Nanobody binding to a predicted transcriptional regulator from Eubacteriales

The target, a predicted transcriptional regulator: MNFDSKIPIYLQLHNHFQKLILSGELAPGMPIPSFRKIASEAQVNTNTVQRAMISLVHEGLVGKETGKGYSVIKDQEKIMYRRQELVQYTTKQFLHAMKALGYDRQQIIEVVFQYSNDNSDYGFENRIPTKGKLAER

The starting nanobody: EVQLQASGGGLVQPGGSLRLSCAASGITFALVTMSWYRQAPGKQREVVATITFFGNTKYQDSVEGRFTISRDMAKNTVYLQMNSLKPEDTAVYFCNADHPFAGDKQYWGQGTQVTVSS

The site combined a hydrophobic patch on the target, including Phe17, Leu20, Leu26 and Pro33, with a helix bearing Lys37 and Glu41. All three of the binder's CDR loops touched it. Residues are numbered sequentially along each chain, not by an antibody scheme. Every structure and binding outcome here came from computation rather than experiment.

The first mutant combined T57S in CDR2 with P100I in CDR3. Thr57 had no consistent partner, while Pro100 rested on target Pro33 and Lys37. Bearing both replacements, the binder was predicted to bind far less strongly. It could not be placed reliably on the target, so no contacts explained the loss.

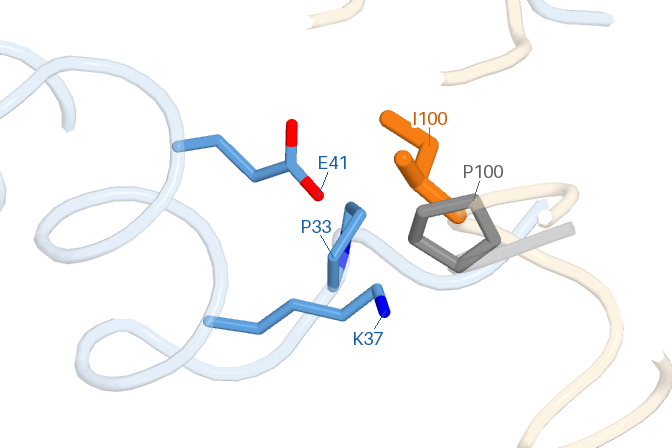
P100I is shown with the old side chain gray, the new one orange, and target Pro33, Lys37 and Glu41 blue. Throughout, dashed lines are the polar contacts of just the one model drawn; some don't hold up in repeat predictions, and the text doesn't count them.

Again from the starting design, P100I was paired with F53I in CDR2, where Phe53 lay against target Glu41. I read the prediction as a gain for binding, and this became the best design so far. Ile53 hydrogen-bonded through its backbone to target Glu41, and Ile100 reached that residue as well as Pro33 and Lys37. Either could have helped. The earlier loss now seemed to stem from T57S or from combining Ile100 with Phe53.

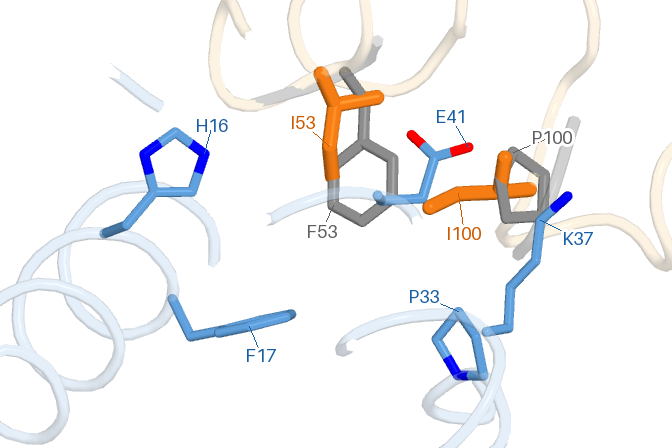
P100I and F53I are shown with target His16, Phe17, Pro33, Lys37 and Glu41.

I53L and I100P changed those same two neighbors of target Glu41. The pair sharply reduced predicted binding, leaving no dependable pose. Since the starting binder had tolerated Pro100, suspicion fell on Leu53 or the combination.

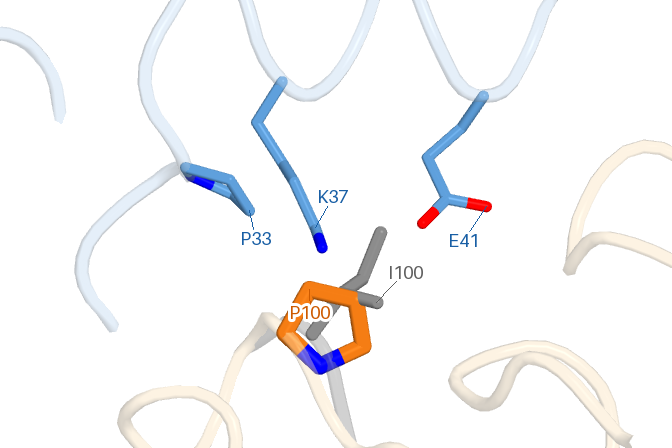
I100P is shown with target Pro33, Lys37 and Glu41.

In CDR1, V32L came with T33S. Val32 made no lasting contact, and Thr33 hydrogen-bonded to target Glu41. With these replacements, the binder was expected to bind more strongly, and both were kept. Ser33 preserved the bond, Leu32 stayed off the target, and binder Asn56 traded bonds to the target backbone for one to Gln43. These contacts offered no clear explanation.

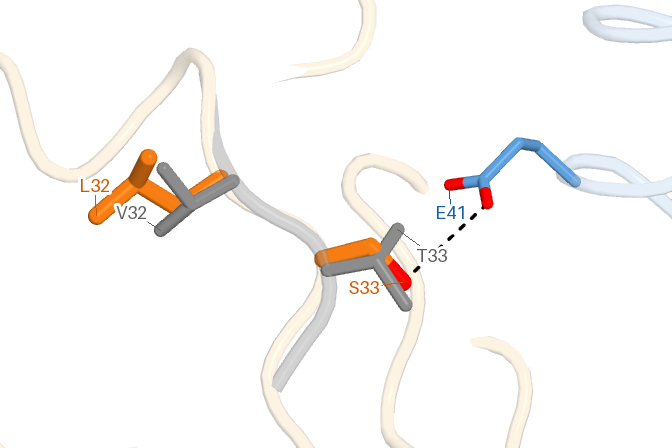
T33S and V32L are shown with target Glu41.

D104W replaced a CDR3 aspartate that formed a salt bridge with target Lys37. The computed result was a large loss for binding. Trp104 found no stable contact, suggesting that the charge pair mattered and aromatic bulk could not stand in for it.

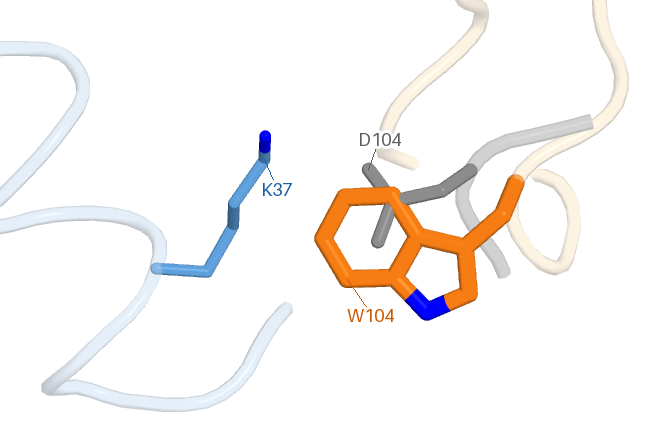
D104W is shown with target Lys37.

The next mutant carried S33D and K58R. Ser33 bonded to target Glu41, while Lys58 only grazed target Ser40 and Gln43. Together they greatly reduced modelled binding. No trustworthy pose emerged, but repulsion between binder Asp33 and target Glu41 was a plausible cause.

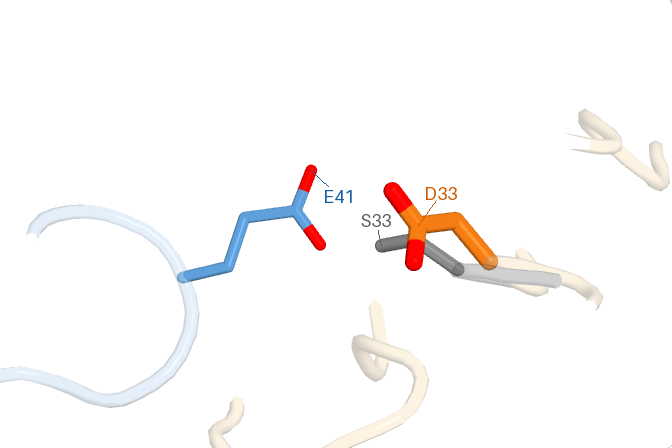
S33D is shown with target Glu41.

S33T and I53Y altered two residues that both hydrogen-bonded to target Glu41. So modified, the binder was predicted to bind less strongly than the best design so far. Both bonds survived, and Tyr53 packed and bonded against target His16, but binder Thr28 and Leu31 lost their packing on target Glu25 and Leu20, respectively. The larger ring may have eased CDR1 away.

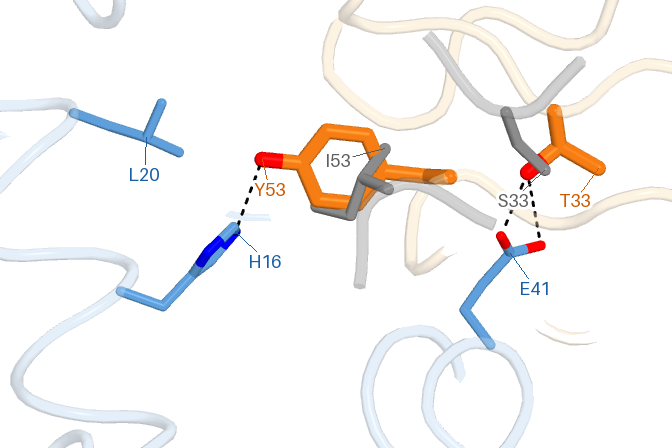
I53Y and S33T are shown with target His16, Leu20 and Glu41.

A30L was combined with F101Y. Ala30 brushed target Leu20 and Glu25, while Phe101 sat against target Phe17, Leu26 and Pro33. As modelled, this was a heavy loss for binding, with no credible placement. A hydroxyl might be costly to bury in that hydrophobic patch, though crowding by Leu30 was also possible.

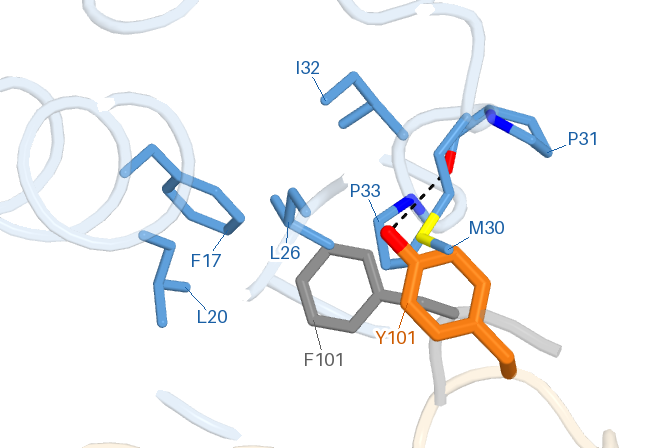
F101Y is shown with target residues including Phe17, Leu26 and Pro33.

F101M changed the same phenylalanine on its own. In this binder, it cut predicted binding severely and again left the pose uncertain. Methionine is hydrophobic but flexible, so the patch probably needed the ring's flat, rigid shape too.

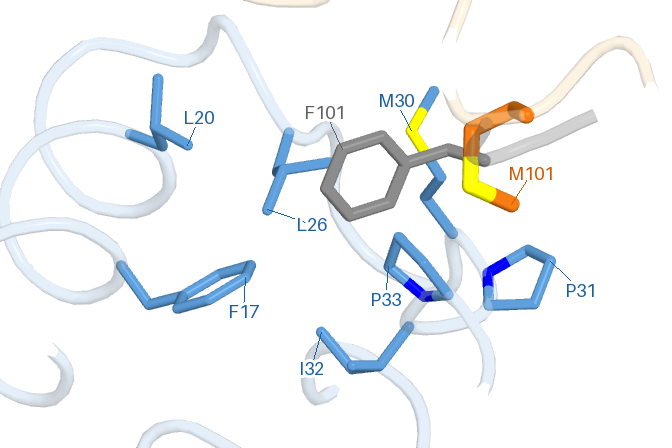
F101M is shown among target residues including Phe17, Leu26 and Pro33.

S33N and G55S replaced the serine bonded to target Glu41 and a CDR2 glycine without a regular partner. Carrying both, the binder was expected to bind less strongly. Asn33 kept the bond and Ser55 skimmed target Met1, but binder Ile53 lost its backbone bond to Glu41, and binder Asp98 its salt bridge to target Lys37. Either replacement may have disturbed how the loops sat.

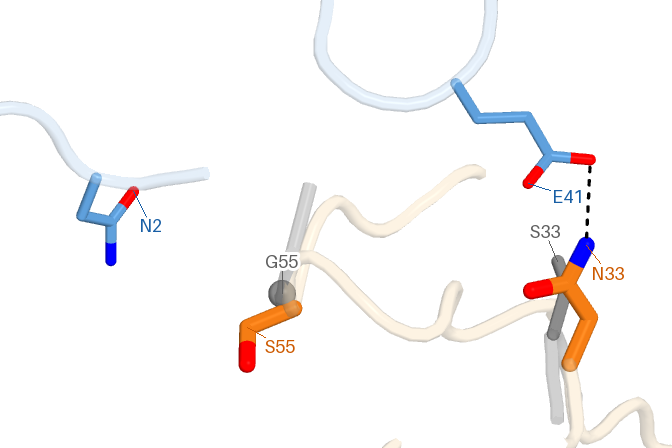
S33N and G55S are shown with target Asn2 and Glu41.

N56V replaced a CDR2 asparagine that lay against target Ala42 and Gln43 and hydrogen-bonded to the latter. The prediction was a gain for binding, and this mutant became the best design so far. Val56 kept the packing without the bond. Binder Lys58 now bonded to the backbone of target Ser40 and leaned on Gln43, while binder Asp104 added packing against target Lys37. A compact nonpolar side chain apparently let the binder settle more snugly.

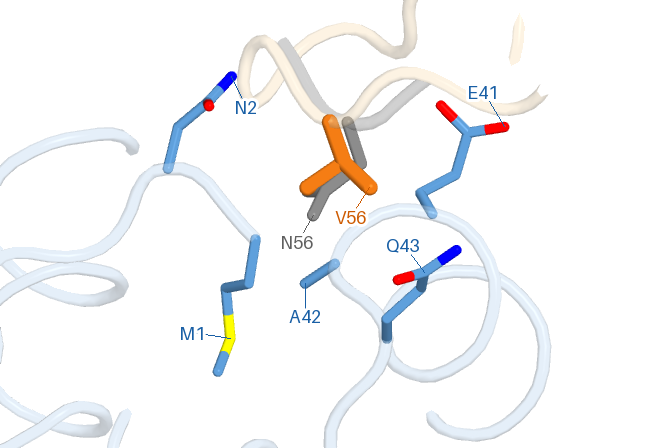
N56V is shown with target Met1, Asn2, Glu41, Ala42 and Gln43.

L31M and V56E followed. Leu31 touched target Leu20 and Leu26, and Val56 touched target Ala42 and Gln43. The pair strongly reduced computed binding. Binder Met31 exchanged target Leu20 for Glu25, while Glu56 kept the valine's partners. Poorer hydrophobic packing or an added acid near target Glu41 could have been responsible.

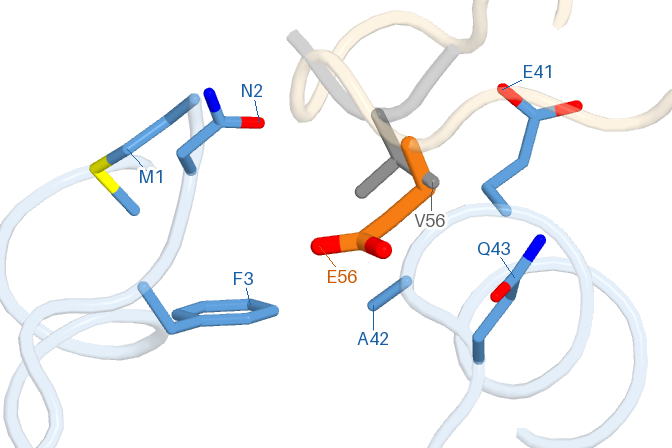
V56E is shown with target residues including Glu41, Ala42 and Gln43.

T28R and V56F changed the CDR1 threonine resting on target Glu25 and the valine beside target Ala42 and Gln43. With both, the binder was predicted to bind less strongly. Arg28 formed a salt bridge with Glu25, and Phe56 additionally reached target Met1 and Phe3. However, binder Lys58 lost its hold on target Ser40 and Gln43, and Ile53 lost a backbone bond to target His16. The new contacts seemed to displace more useful ones.

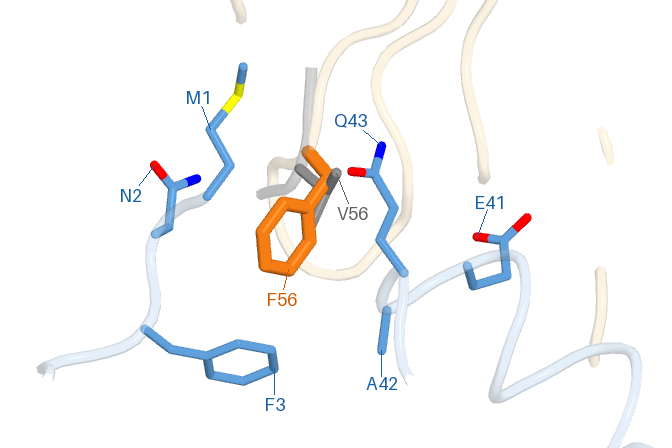
V56F is shown with target residues including Met1, Phe3, Ala42 and Gln43.

D98M removed a CDR3 aspartate that paired with target Lys37 but also sat near target Glu41. The way I saw the prediction, it was essentially a non-event for binding, and Asp98 stayed. Met98 scarcely reached either residue, and binder Ser33 lost its bond to Glu41. Relief from charge repulsion may have offset the lost attractions.

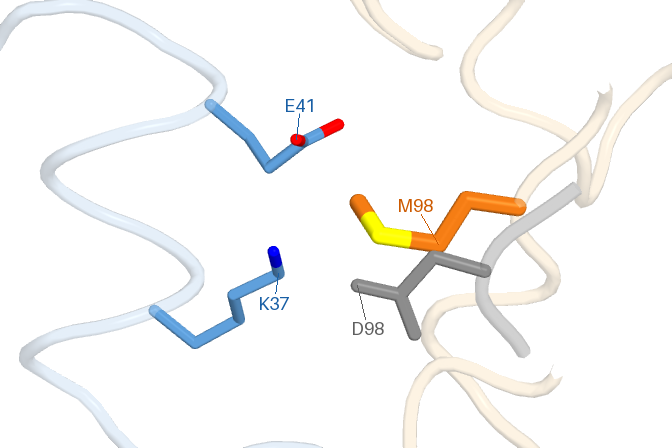
D98M is shown with target Lys37 and Glu41.

I53V and D98P altered the isoleucine whose backbone bonded to target His16 and Glu41, along with that same aspartate. They reduced modelled binding by a wide margin. The binder shifted, leaving Val53 in only faint contact and Pro98 disengaged. Proline may have distorted CDR3, but its effect was not separated from the valine's.

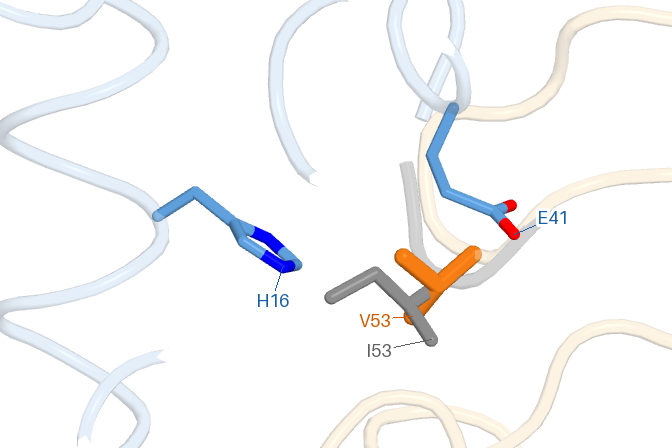
I53V is shown with target His16 and Glu41.

K58S and F101N replaced the lysine holding target Ser40 and Gln43 and the ring on the hydrophobic patch. Bearing these, the binder was expected to bind far less strongly. Ser58 lost contact, Asn101 retained only target Pro33, and binder Asp104 lost its salt bridge. Uncovering the patch probably contributed, consistent with F101M.

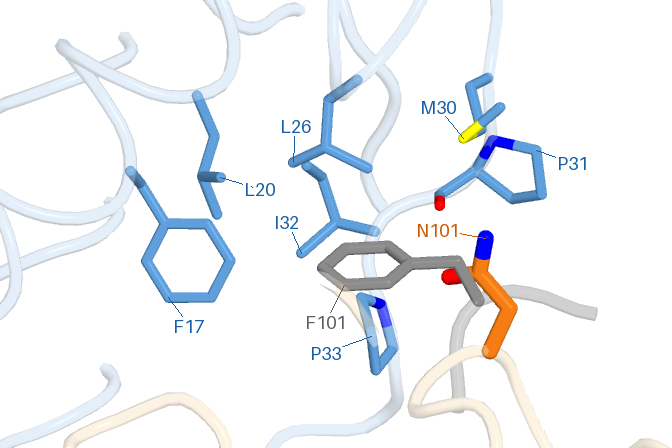
F101N is shown with target residues including Phe17, Leu26 and Pro33.

The best design overall carried V32L, T33S, F53I, N56V and P100I. It was predicted to bind far better than the starting nanobody, with a confidently modelled interface.

Its sequence: EVQLQASGGGLVQPGGSLRLSCAASGITFALLSMSWYRQAPGKQREVVATITIFGVTKYQDSVEGRFTISRDMAKNTVYLQMNSLKPEDTAVYFCNADHIFAGDKQYWGQGTQVTVSS

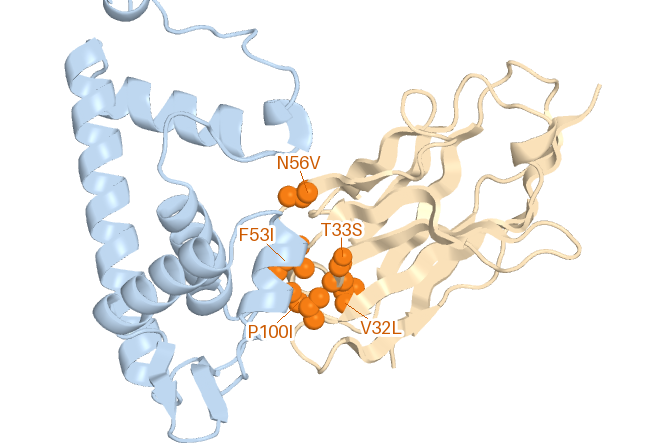
The final complex is shown with the target pale blue, the binder pale orange, and side chains that differ from the start as orange spheres.

The predictions favored covering the target's hydrophobic surface with binder Leu31, Phe54, Ile100 and Phe101. The evidence was strongest for Phe101, since every mutant lacking it fared far worse. Phe54 packed broadly, including on target Leu13, Phe17 and Ile38, but was never varied. Along the charged helix, they favored binder Asp104 opposite target Lys37, whereas Asp98 appeared dispensable. Target Glu41 was best met by a small neutral hydrogen-bond donor at binder position 33 and by the backbone of Ile53. At binder position 56, compact, nonpolar valine did best, with Lys58 engaging nearby.

The predictions argued against giving up binder Phe101 or Asp104. Less certainly, because those replacements came in pairs, they also disfavored new acids near target Glu41, aromatic bulk at binder positions 53 and 56, and proline at binder position 98.